Designing a minibinder against a YkgJ family cysteine cluster protein

A leucine on a loop, just past a pair of adjacent cysteines, is the landmark of this site. The target is a YkgJ family cysteine cluster protein from unclassified Candidatus Bathyarchaeota, possibly just one domain of it. All structures and binding outcomes here are computed predictions, not assay measurements.

Target sequence: MNEAVAVITFDPKNGTPKDLKLTTNLRFKCKRCAALCCKLGGPPLTRKDVEQIKKAGYRVNDFLEPINRNVKVLPQTCGTLKTRADGSCIFLQSDNEQKQFTCSIYDFRPALCRLYPFSFEKQGSNSIALKIIPCCMGLNNPEGEQLTEHFVASRLLEPLMEAMQML

Starting binder, 70 residues: QIIDEEQREKIVEALKEMIKKLRKLKSSKEIRKLKEEEEKEFIEENNLDDEDKELFIEVVDYFVFFNGLL

That leucine is target L40, touched by binder L15 and K16 from helix 1 and by F63 and N67 from helix 3. Helix 3 also lies against target P43, L112, Y116 and the stretch from I133 to C135, while the binder's tail reaches target R69, K72 and V73. Each trial mutates the current lead, initially this starting design, and is compared with it.

1. With R23K and F63Q, predicted binding is about unchanged. In helix 1, lysine only grazes target T83, to which arginine hydrogen-bonds. In helix 3, glutamine gives up the ring's packing on target L36 and C37 but keeps L40 and hydrogen-bonds to the L36 backbone. Gains and losses may cancel, and neither mutation is kept.

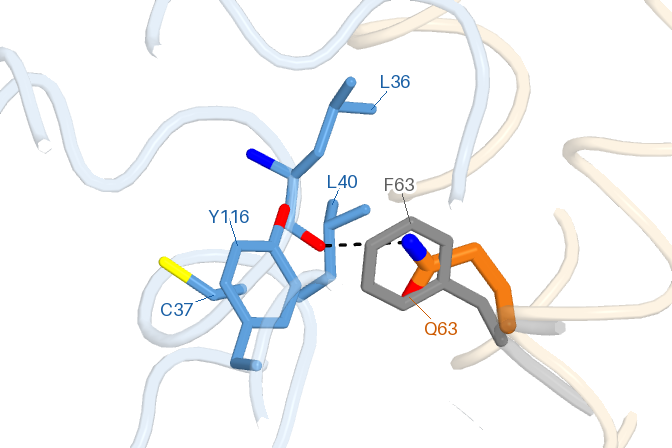
F63Q beside target L36, C37, L40 and Y116, with the old side chain gray, the new one orange and target residues blue. Dashes in these pictures mark polar contacts in a single prediction; only those that persist from model to model count as bonds in the text.

2. I31W and L70I give a comparable predicted binder, so the lead stays. Position 31 in helix 2 merely brushes target R69 with either side chain. At the tail, isoleucine adds packing on target V73 and retains the backbone hydrogen bonds to K72 and V73, which need no particular side chain.

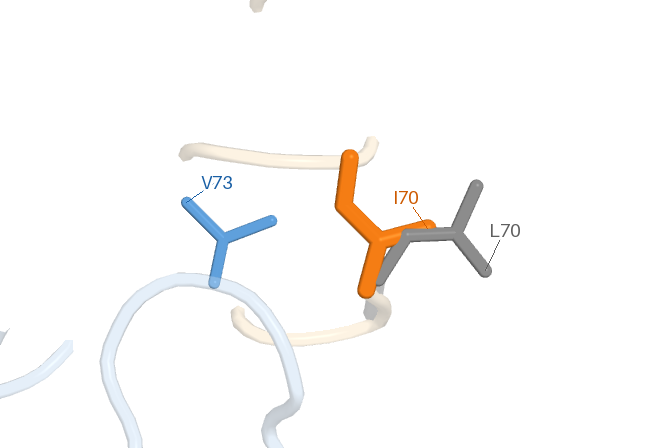
L70I next to target V73.

3. The design with R23F and Y62H is a poorer predicted binder and is dropped. Phenylalanine cannot make the arginine's hydrogen bond to target T83 and finds no steady contact. In helix 3, the smaller histidine keeps target I133 but loses the tyrosine's packing on Y116 and S119. Either loss could be responsible.

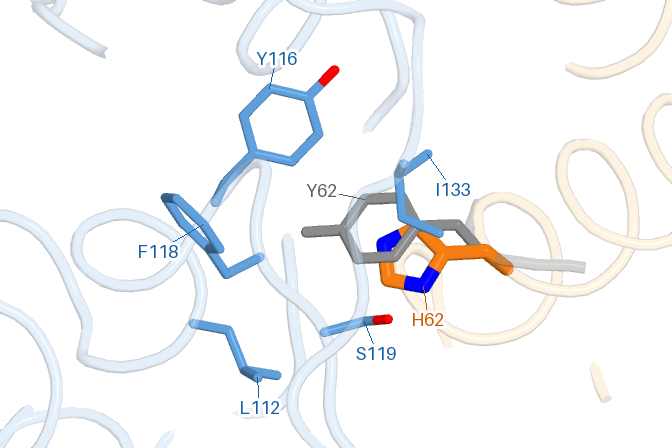
Y62H with target Y116, S119 and I133.

4. Y62R with F63Q makes a better predicted binder, which becomes the current lead. Arginine still packs on target I133, and trades the ring's other contacts for a hydrogen bond to S119 and a salt bridge with E121. Glutamine keeps target L40 and hydrogen-bonds to Y116. The tail loses its backbone bonds to target K72 and V73. Polar side chains plausibly suit the polar groups on this face, though neither mutation is tested alone.

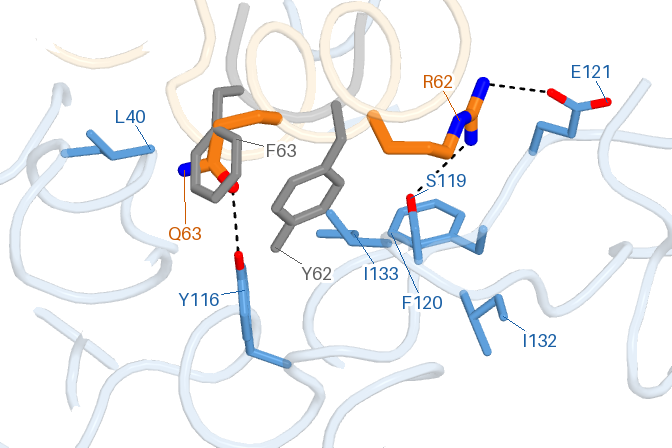
Y62R and F63Q among target L40, Y116, S119, E121 and I133.

5. E5P and K16R, both in helix 1, leave predicted binding much the same and are not kept. Position 5 has no steady target contact either way. Arginine preserves the packing on target L40 and adds a salt bridge and a hydrogen bond with D86. Such bonds may gain little when water competes for both partners.

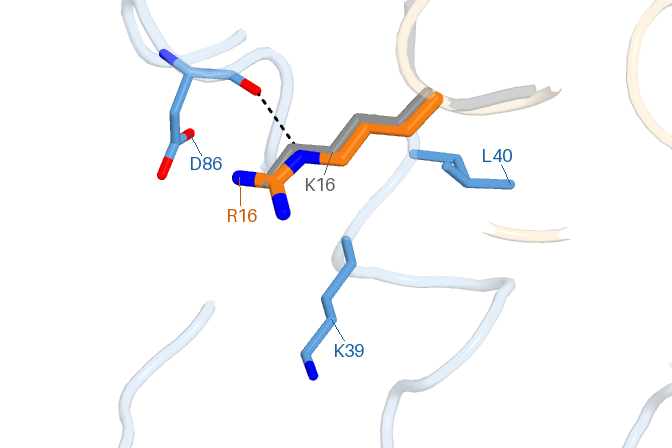
K16R near target K39, L40 and D86.

6. Combining R8V with the reversion R62Y yields a poorer predicted binder, and the lead stands. In helix 1, valine packs on target C135 and M137 as arginine does. Tyrosine regains its old packing but gives up the polar bonds to target S119 and E121, and binder Q63 loses its bond to Y116. This points toward arginine at 62, although R8V may contribute.

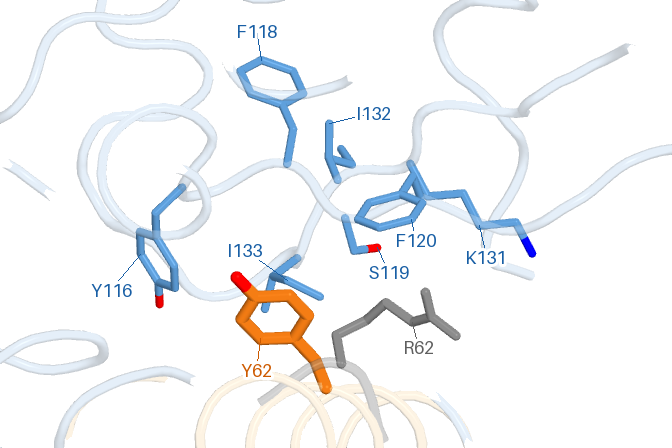
R62Y with target Y116, S119 and I133.

7. R8L and G68F produce no appreciable change in predicted binding and are set aside. Leucine keeps target C135 but loses M137. Phenylalanine, just beyond helix 3, only skims target P44, V73 and L74, so its large ring adds little to the glancing contacts of glycine.

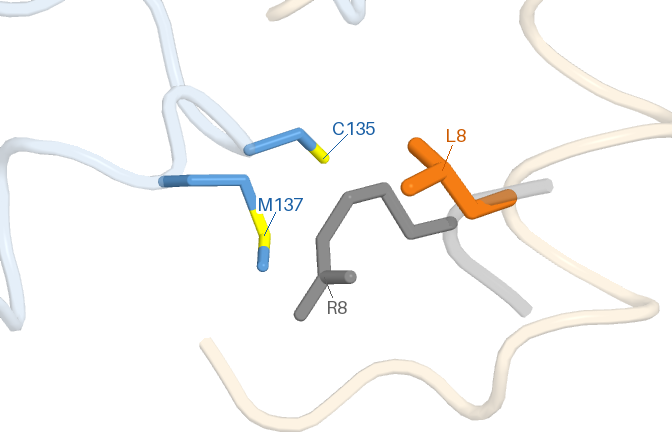
R8L beside target C135 and M137.

8. I11M and R23L, both in helix 1, give a poorer predicted binder and are discarded. Methionine loosens the isoleucine's packing on target C135. In the lead, binder R23 packs on target T83 and hydrogen-bonds to the L40 backbone; leucine, shorter and without a donor, makes no steady contact. Both anchors weaken together, so the cost cannot be divided.

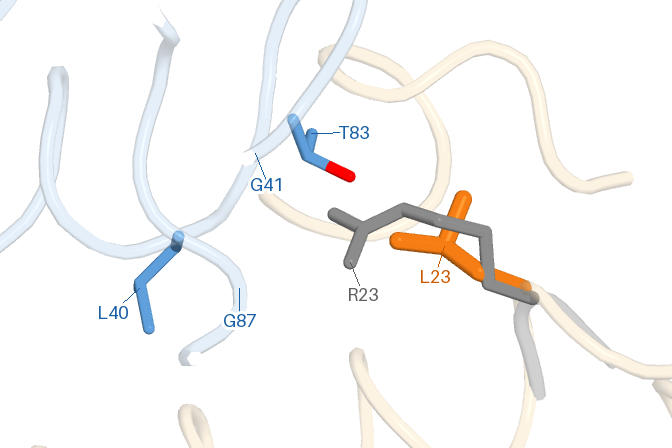
R23L with target L40, G41, T83 and G87.

9. After S28A and L55V, the design is an equivalent predicted binder, and the lead is retained. Alanine removes a hydrogen bond from helix 2 to the backbone of target N70. In helix 3, valine hardly reaches target P134, where leucine packs. Both contacts appear dispensable.

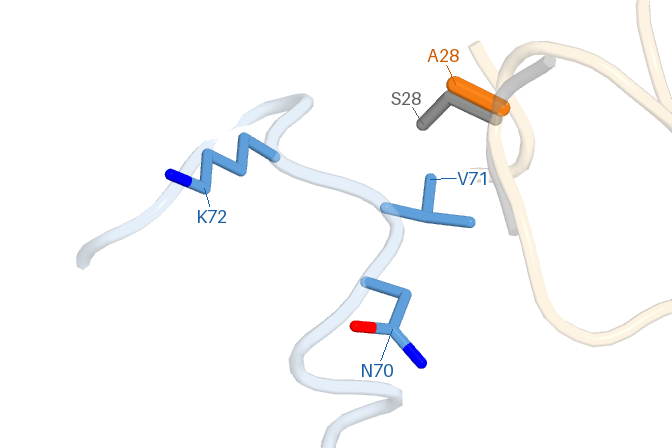
S28A near target N70, V71 and K72.

10. L15F and F66Y make a far poorer predicted binder, and neither is kept. Position 15 still packs on target L40. In helix 3, F66 sits among target G42, P43, L112, C113 and Y116, and tyrosine loses G42 and C113. Binder Q63 and N67 also lose contacts with target L40. Extra bulk at either position may unseat the helices, and a hydroxyl may be awkward in this largely nonpolar pocket.

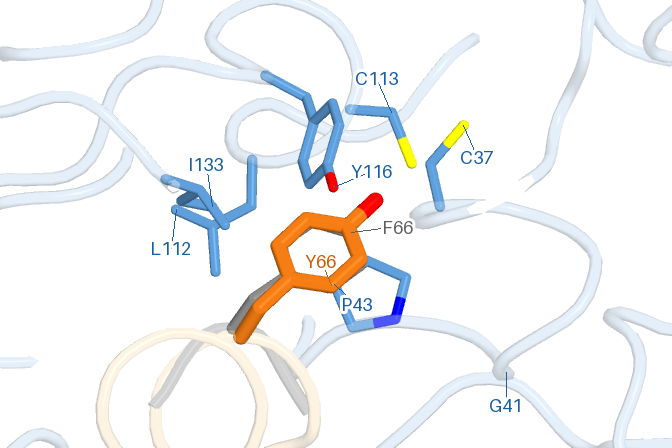
F66Y among target P43, L112, C113 and Y116.

11. The variant carrying I19K and Q63L is a much poorer predicted binder and is rejected. In helix 1, lysine replaces packing on target L40 with hydrogen bonds to the L40 and G87 backbone. Leucine keeps target L40 but cannot hydrogen-bond to Y116. Since phenylalanine at 63 also lacks that bond and performs like glutamine in trial 1, I suspect the charge placed against L40, but the pair does not settle it.

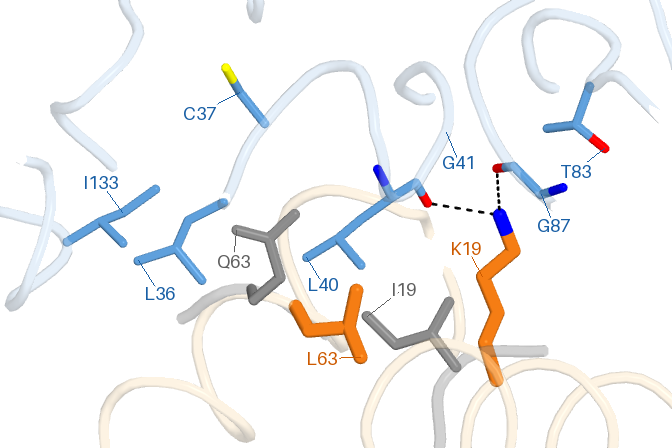
Q63L and I19K around target L36, L40 and G87.

12. Q1M with G68P gives a far poorer predicted binder, leaving the lead in place. Both add packing, methionine at the N-terminus on target I132 and proline on P44, so their own contacts do not explain the drop. Elsewhere, binder R23 loses its bond to target L40 and F66 loses G42. Position 68 accepts phenylalanine, so proline's constrained backbone, which lacks an amide hydrogen, is a likelier problem than its size.

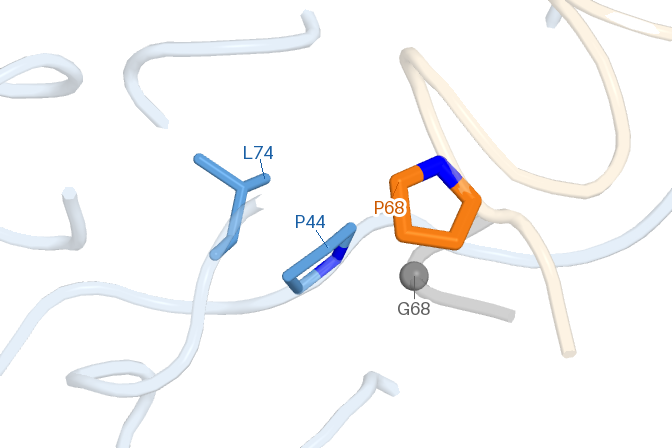
G68P with target P44 and L74.

13. R8M and R23L result in a poorer predicted binder and are not adopted. Methionine keeps target C135 and loses M137, as leucine does without evident cost in trial 7. Leucine at 23 again forfeits the hydrogen bond to target L40 and only brushes T83 and G87. Its recurrence with a different partner strengthens the case for a long, basic side chain here.

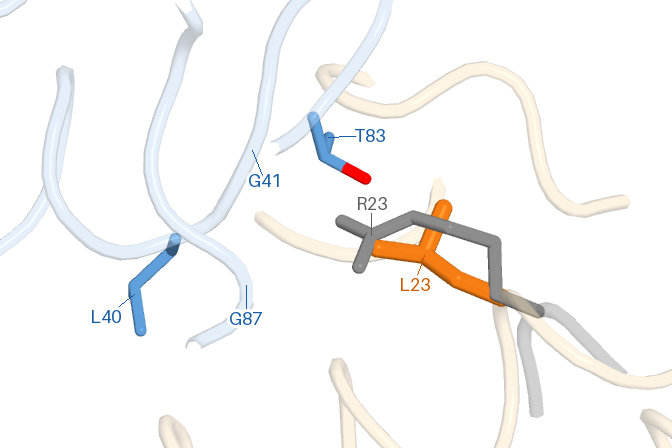
R23L beside target L40, T83 and G87.

14. With R62F and F66Y, the design is a poorer predicted binder, so the lead holds. Phenylalanine at 62 packs broadly along target Y116 to S119 and on I133, but cannot make the arginine's polar bonds. Tyrosine at 66 gains target C37 and again loses G42 and C113. Both mutations echo earlier setbacks, and wider packing does not rescue the pair.

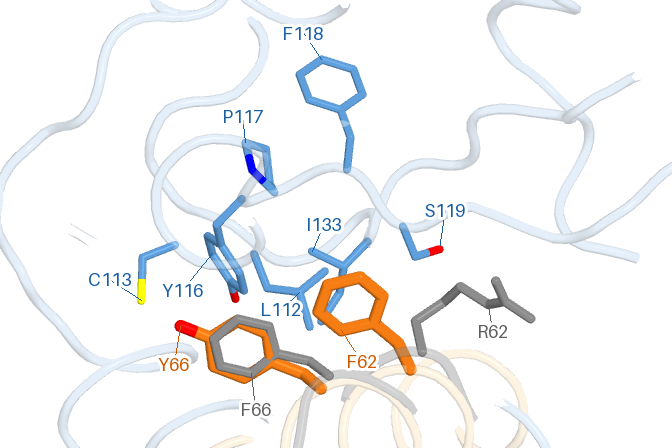
F66Y and R62F with target L112, C113, Y116, S119 and I133.

15. F65E and L69R leave the design level with the lead as a predicted binder, and are not carried forward. Glutamate in helix 3 abandons the ring's packing on target V73, L74 and F120. The new arginine in the tail forms a salt bridge with the target's own E65, where leucine makes only a faint contact with target R69. Either the bridge compensates or that packing matters little.

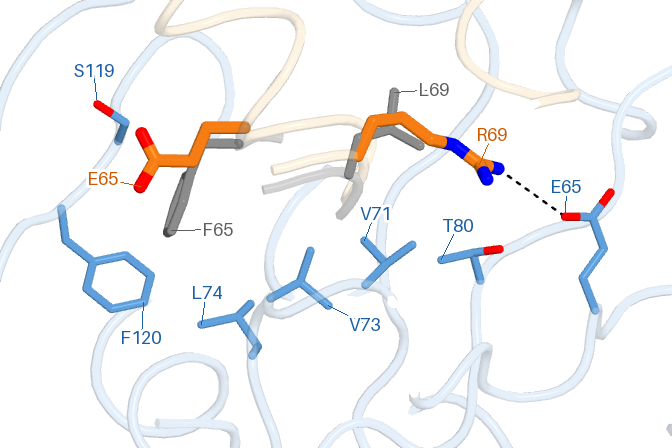
F65E and L69R near target E65, V73, L74 and F120.

16. A far poorer predicted binder comes from F66D and L70F, and both are dropped. Aspartate barely reaches the walls of the pocket that F66 fills. Phenylalanine at the tail gains packing on target P44, V71, V73 and L74. The likely cost is exchanging a well-packed ring for a short, charged side chain in nonpolar surroundings, which the tail's gains do not offset.

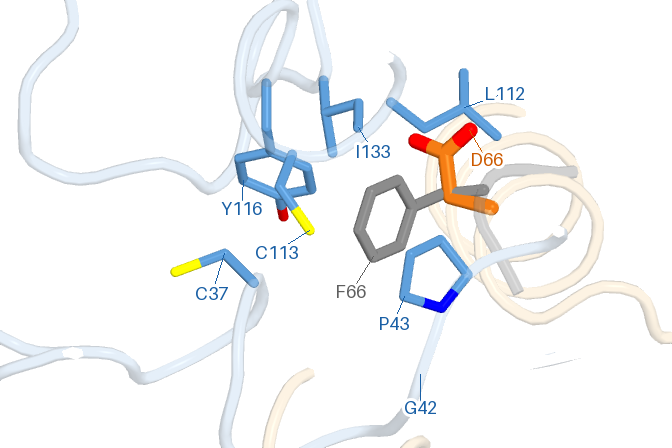
F66D among target G42, P43, L112, C113 and Y116.

17. E58I and L70N give a better predicted binder, which takes over as the current lead. In helix 3, isoleucine keeps target N2 and P134 and adds M1, a sensible neighbour for a nonpolar side chain. Asparagine packs on target V73, which leucine only grazes. Binder R62 leaves target S119 and E121 to bond with the I132 backbone and pack on K131, despite their like charges, so its salt bridge seems inessential. The two mutations share the credit.

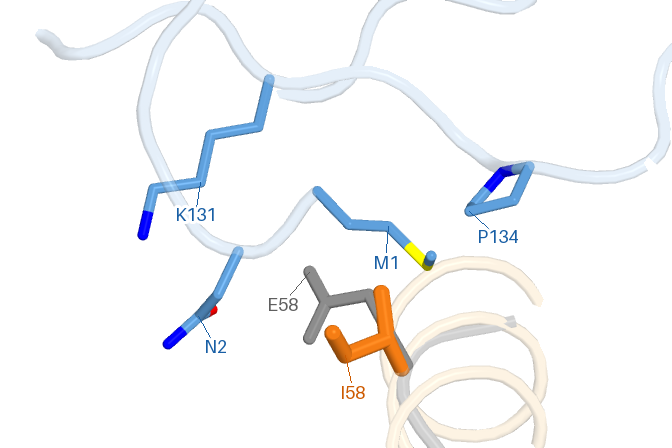
E58I with target M1, N2, K131 and P134.

This last lead is the best design overall. It carries E58I, Y62R, F63Q and L70N, and is a far better predicted binder than the start, with a confidently modelled interface.

Final binder: QIIDEEQREKIVEALKEMIKKLRKLKSSKEIRKLKEEEEKEFIEENNLDDEDKELFIIVVDRQVFFNGLN

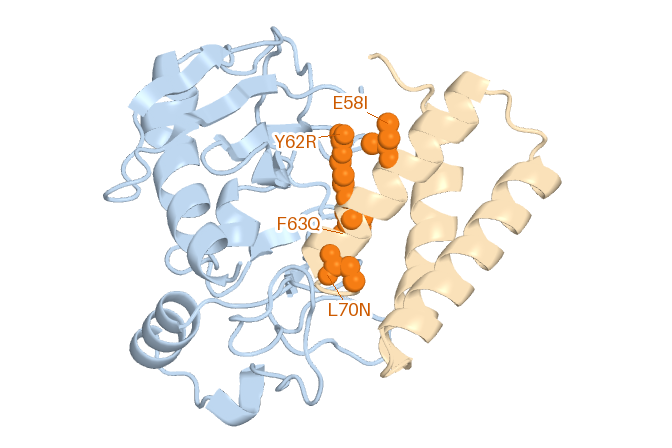
The final complex, with the target pale blue, the binder pale orange and side chains that differ from the start as orange spheres.

Because the mutations come in pairs, preferences at single positions remain inferences. The predictions favor phenylalanine at binder 66, filling the pocket around target P43, L112, C113 and Y116, and aliphatic side chains at 15 and 19 against target L40. They also favor long hydrogen-bond donors: arginine at 23, reaching target L40 and T83, with lysine tolerated in the starting background, and arginine at 62, lying along target I133. Glutamine at 63 bonds to target L36 and Y116, while N67 holds the backbone from L40 to G42. Isoleucine at 58 suits target M1 and P134, and accompanies asparagine at 70 in the best design.

On the same evidence, avoid tyrosine or aspartate at 66, leucine or phenylalanine at 23, and a return to aromatic rings at 62. Be wary of extra bulk at 15, charge at 19, leucine at 63 and proline at 68. Added contacts alone do not reliably improve predicted binding; the models favor keeping the L40 loop held and the neighbouring pocket filled.